# Reading an antibody interface on a KaiB domain

The surface this antibody Fv covers combines loops, a strand and the edges of nearby helices, with nonpolar side chains lying beside exposed backbone and a few charges. It belongs to a KaiB domain-containing protein from Alphaproteobacteria.

Target sequence: MSGTPRLRLFVTADSPGSLAARRNLETIMEAIGIGMGEVEIVDVLKNPAAALEADVIVTPALEIVRNDRRLLIAGRLDDMDAVRARLE

Starting Fv: VH: QVQLVQSGAEVKKPGSSVKVSCKASGGIFRRYIISWVRQAPGQGLEWMGGIIPIYGKANYAQKFQGRVTITADESTSTAYMELSSLRSEDTAVYYCAREELDENAFDFWGQGTLVTVSS VL: DIVMTQSPDSLAVSLGERATINCKSSQSLDEEIIVENFLAWYQQKPGQPPKLLIYWASIRASGVPDRFSGSGSGTDFTLTISSLQAEDVAVYYCQQLSYRPYTFGQGTKVEIK

Computed backbone of the complex, before any changes:
Amino acid sequence: MSGTPRLRLFVTADSPGSLAARRNLETIMEAIGIGMGEVEIVDVLKNPAAALEADVIVTPALEIVRNDRRLLIAGRLDDMDAVRARLE
Amino acid sequence: QVQLVQSGAEVKKPGSSVKVSCKASGGIFRRYIISWVRQAPGQGLEWMGGIIPIYGKANYAQKFQGRVTITADESTSTAYMELSSLRSEDTAVYYCAREELDENAFDFWGQGTLVTVSS
Amino acid sequence: DIVMTQSPDSLAVSLGERATINCKSSQSLDEEIIVENFLAWYQQKPGQPPKLLIYWASIRASGVPDRFSGSGSGTDFTLTISSLQAEDVAVYYCQQLSYRPYTFGQGTKVEIK
Repeated sequence: MSGTPRLRLFVTADSPGSLAARRNLETIMEAIGIGMGEVEIVDVLKNPAAALEADVIVTPALEIVRNDRRLLIAGRLDDMDAVRARLE
Repeated sequence: QVQLVQSGAEVKKPGSSVKVSCKASGGIFRRYIISWVRQAPGQGLEWMGGIIPIYGKANYAQKFQGRVTITADESTSTAYMELSSLRSEDTAVYYCAREELDENAFDFWGQGTLVTVSS
Repeated sequence: DIVMTQSPDSLAVSLGERATINCKSSQSLDEEIIVENFLAWYQQKPGQPPKLLIYWASIRASGVPDRFSGSGSGTDFTLTISSLQAEDVAVYYCQQLSYRPYTFGQGTKVEIK
């Protein structure tokens, strides 16, 4: 129904929390039939300017932009049903 | 073996400024968020502000906005907190504490720096 | 600013008995923008800096004994010491890190009865 969301996952290198969030997001994206190629992975150590622009302080964090609305979900994305609801 | 070592105790007069250092060793300083927390004698803990060295950005509790400046020097792995226009109620132990960008909790603390403000 | 209110202010517990400390936030810590409950518990002994016990409401920090556990979500959080030991005599603080400024509870002093 809505336009295609812009998805960015902000991470801190291969930290355990960032790896967990990435694995959980992969599971969620598979369940809704969208490839991870639609997700931009932003390592805040390599691109601090992007993190600052997005007002991302703590990682991991998933940014969802749809129809000029922005949602930022901080944490490991352990509540996969709640996250999935935001992507569908 | 993360360790935060702070500069020594200071005695200051009202109206002056104090600058406390916090040198980090161990770990990867770029991944830290360094916060400053103070504790007046017999009182609880109060967050003053913090800095994210890789962003070069500090943020402050509104109560201290305009009086506190927090900076970091990556080349020496050292953070600084400067508090100006000191009053007697600023007498406290000042702690630096770190969090990693990915844990969001103060897992290592400096030993504390007593700042006494008196005439 | 989010106000963190601990109860009780002080607590006397016999050795080996259970100690329970509550922490209540003035607003929910797991709103839509913040999915995790960024709540920490610290132990502070006289003359020492605080020591992290629990983060993200329920995760025990490295090296913290199993008798310490955290629980809760939203506005209501609990630190439990399942079997109080002599070395657990301290002041305990909760802290929220979901919204700036980060704020601490007023502290709970735990003593041996």

Structures and outcomes alike are computed here, so every verdict on binding is a prediction drawn from a modelled interface. Binder residues carry HC or LC for the heavy or light chain, and residues without a prefix are the target's. Numbering runs sequentially along each chain, with no antibody scheme applied.

At the outset, HC CDR1 and CDR2 cover the stretch from L45 to I57, HC CDR3 meets T12, S15 to S18 and T59, and LC CDR1 runs along I73 to R76 and reaches R86. Each candidate makes one swap in the incumbent, the best design so far, and is compared with it.

## HC CDR2 and LC CDR1

With HC K57->L, the modelled interface is likely on a par with the incumbent's. The lysine only grazes L52, and leucine brushes L52 and I57 without settling against either. Elsewhere, LC E36 loses its hydrogen bond to the R76 backbone. A greasier side chain seems to offer little this far out, and the swap is not kept.

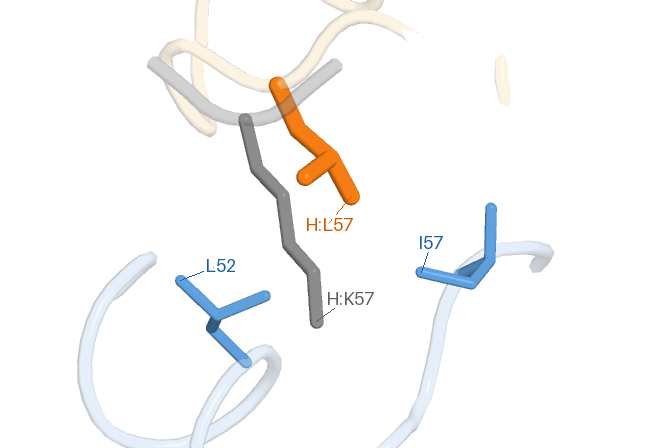
HC K57->L near target L52 and I57, with the old side chain in gray, the new one in orange and target residues in blue. The close-ups each come from a single predicted structure, whose polar contacts are dashed; the discussion ignores those that don't recur across predictions.

As far as binding goes, LC I33->F is predicted to be neutral. The isoleucine residue makes a backbone-to-backbone hydrogen bond with A74, whereas phenylalanine packs against L71 instead. That looks like an even trade, so isoleucine stays.

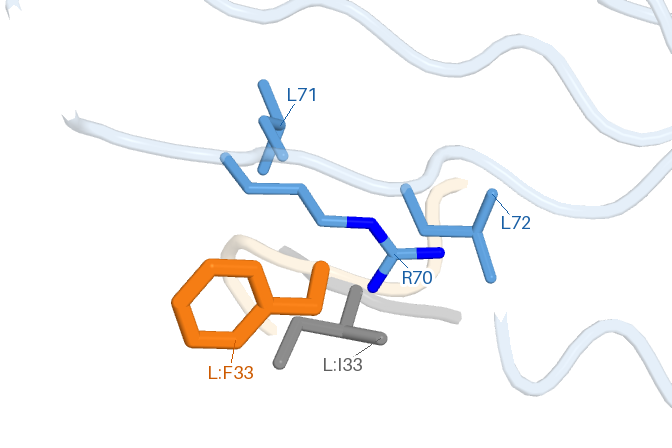
LC I33->F with target R70, L71 and L72.

Following LC I34->V, predicted binding is essentially unaltered. Isoleucine skims L72 and A74, while the smaller valine rests on L71. HC I54 picks up P48 and the LC E36 bond to R76 drops out, but the reshuffle leaves the incumbent in place.

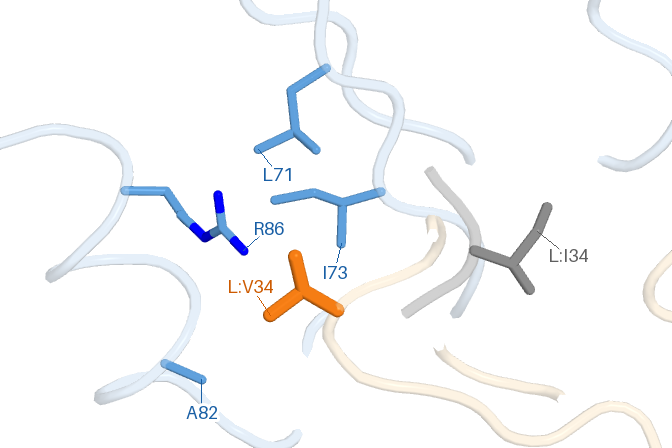
LC I34->V with target L71, I73, A82 and R86, the old binder laid onto the new pose.

The modelled interface for HC I54->E is likely far worse than the incumbent's. Isoleucine lies against L45, and with glutamate the model finds no reliable pose. A plausible reason is that a carboxylate pressed against leucine gives up water and gets no polar partner in return.

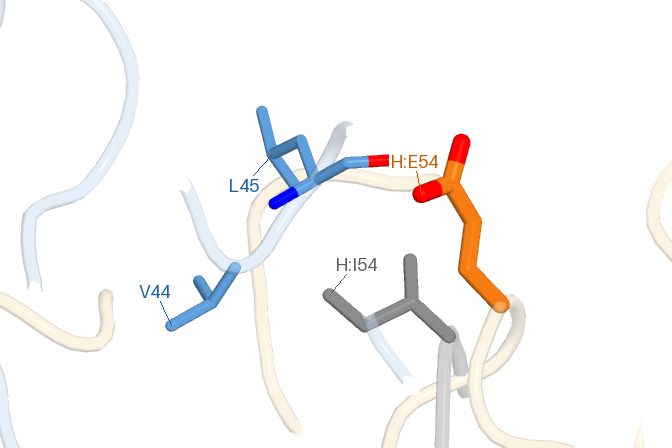
HC I54->E beside target V44 and L45.

For binding, LC I33->Y is expected to make little difference. Like phenylalanine, tyrosine exchanges the A74 backbone bond for packing on L71. HC I54 again gains P48, and LC E36 lets go of R76. Either aromatic ring seems to fit at this position, but neither displaces isoleucine.

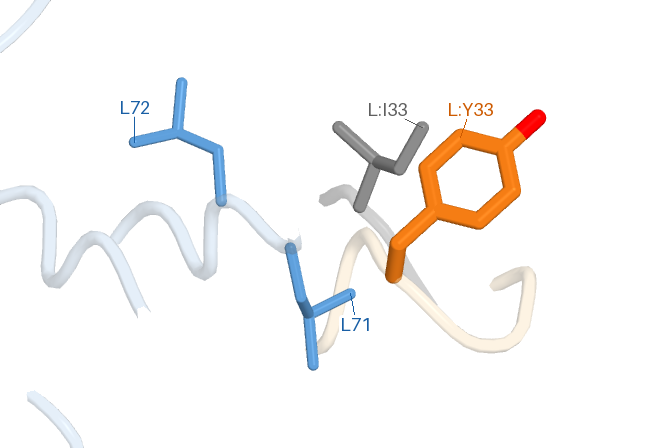
LC I33->Y with target L71 and L72.

## HC CDR3 and the loops around it

After HC L101->V, predicted binding falls sharply. Leucine packs on T12 while its backbone pairs with that of T59, and the valine version yields no trustworthy pose. Valine is also nonpolar, but it is shorter and branches next to the backbone, so reach and shape probably matter here.

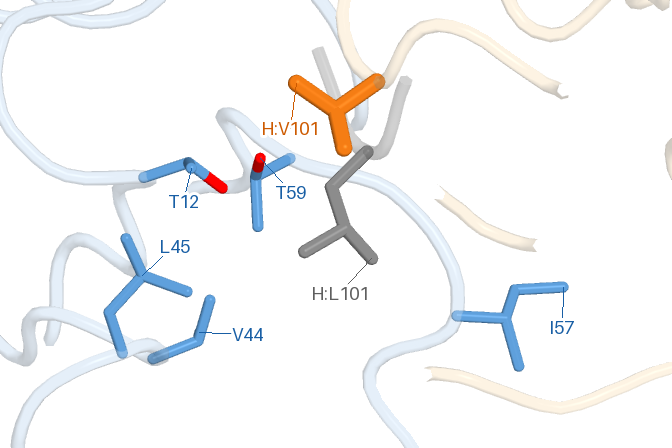
HC L101->V among target T12, V44, L45, I57 and T59.

LC E32->D gives a modelled interface about equal to the incumbent's. Glutamate lies against R86 and forms a salt bridge with it, while the shorter aspartate merely brushes L71 and L72. The LC E36 bond to R76 also disappears. The bridge appears dispensable in this setting, as exposed ion pairs often are, though glutamate is retained.

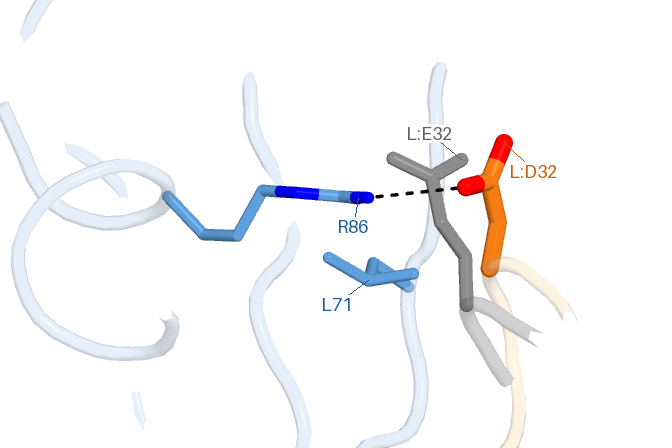
LC E32->D with target L71 and R86.

In binding terms, HC R30->I is predicted to be neutral. Arginine donates a hydrogen bond to the L45 backbone, which an isoleucine side chain cannot do, and the replacement holds no lasting contact. That bond apparently contributes little, and the incumbent stands.

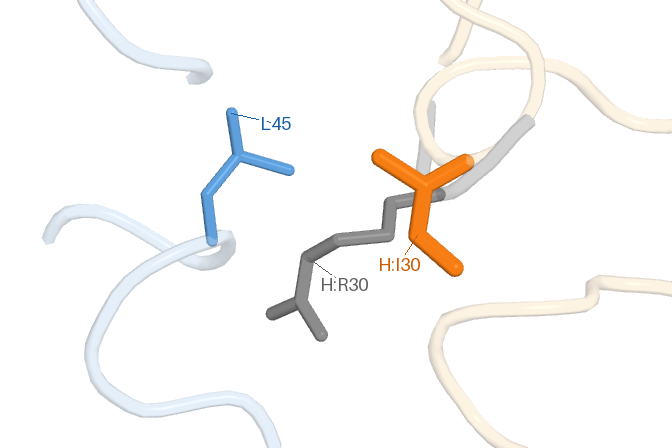
HC R30->I near target L45.

With LC V35->I, expected binding stays about where it is. Valine packs on I73, whereas isoleucine only glances off A74, and neighbouring LC I34 gains contact with A82. The loop seems to absorb the extra bulk by redistributing its packing, and the swap is dropped.

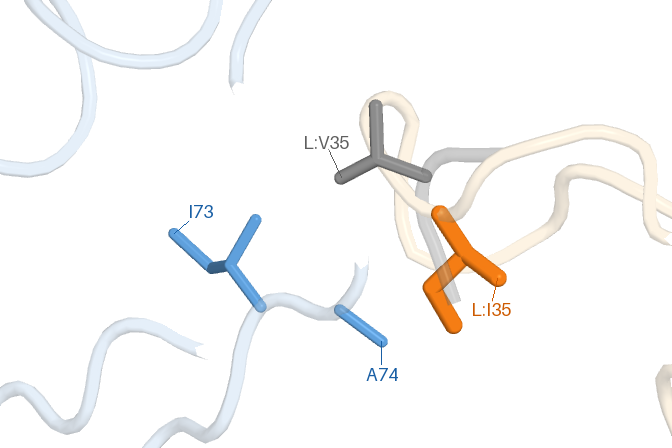
LC V35->I with target I73 and A74.

The interface modelled for HC L101->E is likely much poorer than the incumbent's. Leucine's packing on T12 and backbone pairing with T59 give way to a complex the model cannot place with confidence. Glutamate has the length that valine lacks, but its charge presumably suits this largely nonpolar spot badly.

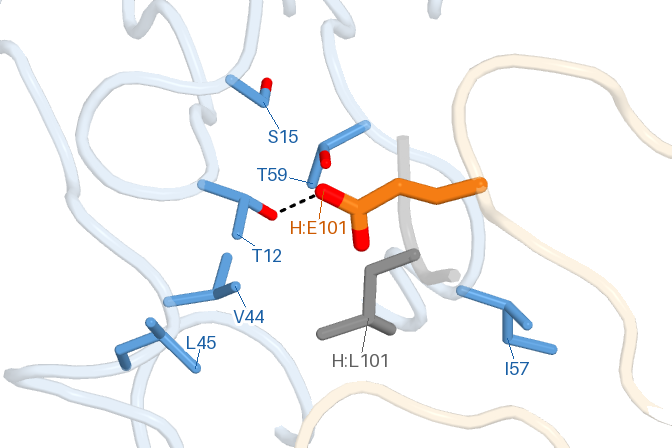
HC L101->E among target T12, S15, V44, L45, I57 and T59.

As for HC K57->Y, its predicted effect on binding is neutral. Lysine's faint touch on L52 is replaced by no consistent contact, and the bonds from HC R30 to L45 and LC E36 to R76 both lapse. Taken with the leucine result, this suggests a permissive position on the rim. Lysine stays.

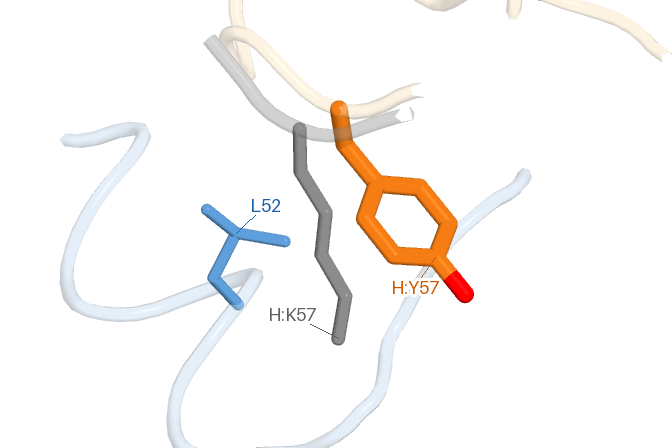
HC K57->Y near target L52.

## The R76 loop and the heavy chain contacts

Following LC E36->Q, predicted binding is enhanced, and this candidate becomes the incumbent. Glutamate packs on G75 and bonds to the R76 backbone, but it also sits close to the like charge of D78. Glutamine is about the same size, uncharged, and only lightly touches A74, G75 and R76.

Meanwhile HC E103 gains a salt bridge with R76, and the hydrogen bonds from HC R30 to L45 and HC D102 to S15 are lost. Relief of the repulsion from D78 is a reasonable explanation, perhaps helped by the new bridge. LC Q36 is present in every candidate from here on.

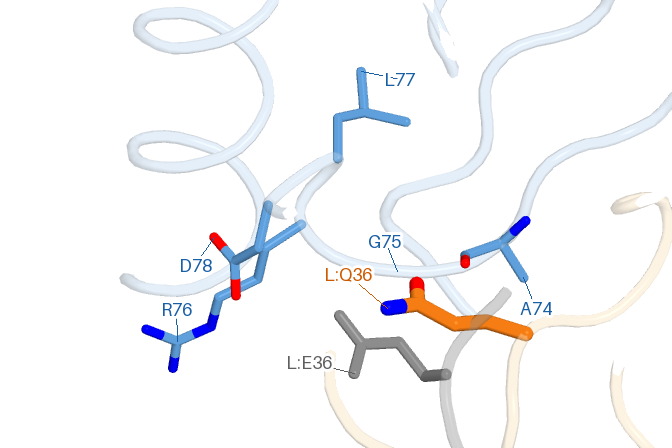
LC E36->Q beside the target stretch from A74 to D78.

HC R30->K has a modelled interface likely equal to that of the new incumbent. By now the arginine only grazes L45, and lysine finds no steady partner. Across the interface, LC V35 packs on I73 and LC Q36 on A74, with no net predicted benefit, so arginine remains.

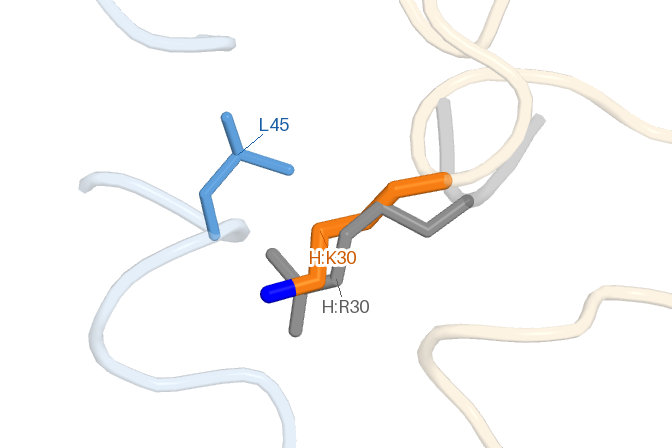
HC R30->K near target L45.

Where binding is concerned, HC L101->Q is predicted to be strongly detrimental. Leucine's packing on T12 and backbone bonds to T59 are replaced by hydrogen bonds to T12 and the I57 backbone. HC Y55 comes off I57 and HC D102 loses its bonds to S18, although LC V35 gains I73.

The new polar contacts apparently cannot make up for the disturbed loop. With valine, glutamate and glutamine all faring badly, the position seems to need leucine's shape and nonpolar character together.

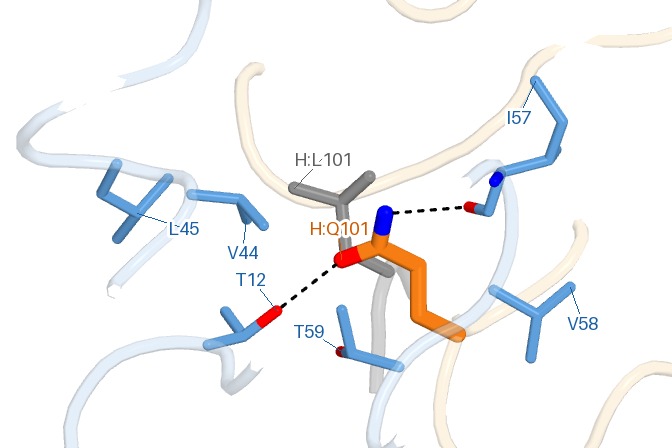
HC L101->Q among target T12, V44, L45, I57, V58 and T59.

After HC D102->N, expected binding is greatly reduced. Aspartate nestles against T12, S15, G17 and S18, hydrogen bonding to the G17 and S18 backbone and to the S18 and T59 side chains. Asparagine leaves the pose unresolved.

Backbone NH groups at the start of a helix make a classic home for a carboxylate. The amide removes the charge and turns an acceptor into a donor, which probably spoils that fit.

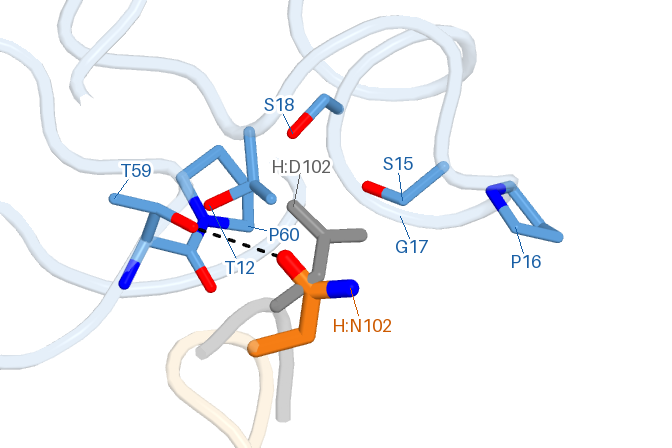
HC D102->N with target T12, S15 to S18, T59 and P60.

## HC CDR1 and LC CDR1

For HC R30->H, the modelled interface is likely no different from the incumbent's. Histidine skims L45 much as arginine does, and it is not adopted. Since isoleucine, lysine and histidine all come out level, this position appears to carry little of the interface.

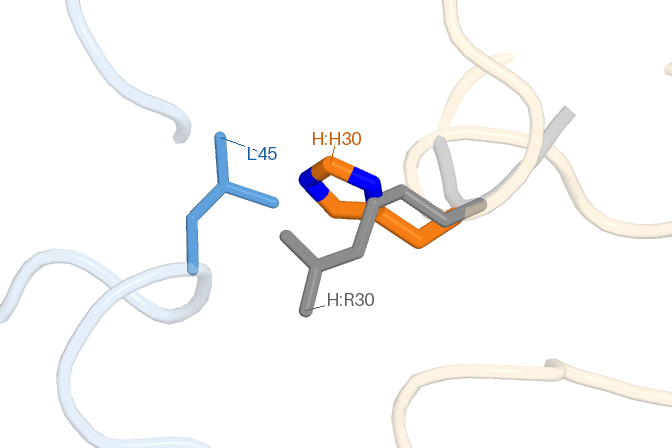
HC R30->H near target L45.

On the binding front, HC R31->L is predicted to be detrimental. Both side chains pack on L45, and LC V35 even gains contact with I73, so the contacts do not explain the drop. Arginine's length or charge may matter, and it stays.

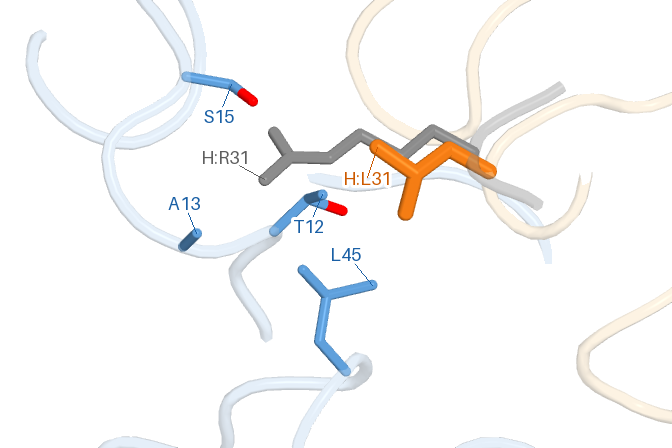
HC R31->L with target T12, A13, S15 and L45.

Following LC F38->M, predicted binding is enhanced, and the swap joins the incumbent. Phenylalanine packs on A74, which methionine hardly reaches. Elsewhere LC I33 gains packing on D79 and A82, LC E32 recovers the salt bridge with R86, and LC W56 comes off R76. The benefit looks indirect: a slimmer, more flexible side chain may let LC CDR1 settle against the helix.

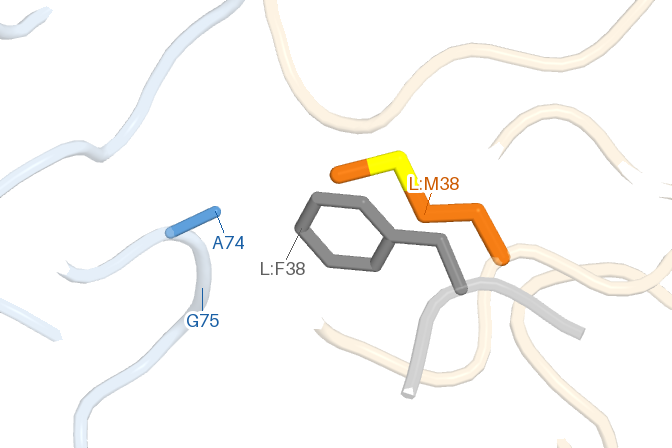
LC F38->M beside target A74 and G75.

## The whole interface

The best design overall carries LC E36->Q and LC F38->M, with the heavy chain unchanged. It is predicted to bind far better than the starting Fv, although confidence in its modelled interface is only moderate.

Final Fv: VH: QVQLVQSGAEVKKPGSSVKVSCKASGGIFRRYIISWVRQAPGQGLEWMGGIIPIYGKANYAQKFQGRVTITADESTSTAYMELSSLRSEDTAVYYCAREELDENAFDFWGQGTLVTVSS VL: DIVMTQSPDSLAVSLGERATINCKSSQSLDEEIIVQNMLAWYQQKPGQPPKLLIYWASIRASGVPDRFSGSGSGTDFTLTISSLQAEDVAVYYCQQLSYRPYTFGQGTKVEIK

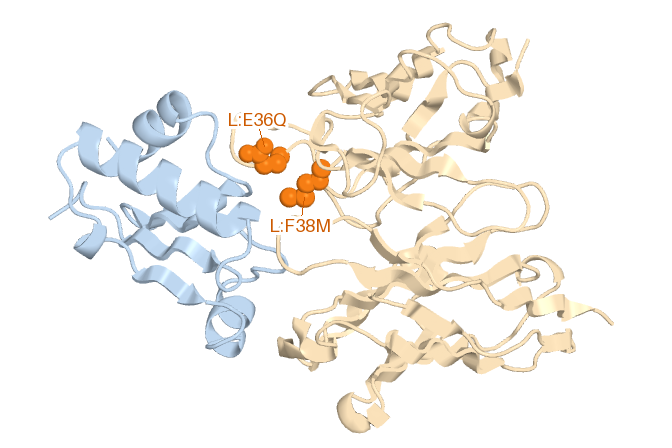
The final complex, with the target in pale blue, the binder in pale orange and the side chains that differ from the start as orange spheres.

The predictions favor an interface anchored by HC CDR3, with leucine at HC 101 holding its backbone against T59 and aspartate at HC 102 accepting hydrogen bonds around G17 and S18. They also favor a nonpolar HC 54 against L45 and P48, and arginine over leucine at HC 31. HC I52 and HC Y55 cover I57 in the model, and HC E103 pairs with R76, but no swap tests those positions.

On the light chain, the predicted preferences are an uncharged glutamine at LC 36 and methionine over phenylalanine at LC 38, with LC I33 and LC I34 supplying nonpolar packing from L71 to V83. HC 30, HC 57 and LC 32 to 35 tolerate the swaps tried without a predicted gain. The changes to avoid, going by these models, are an acid against L45 or near D78, a shorter or polar residue at HC 101, and loss of the carboxylate at HC 102.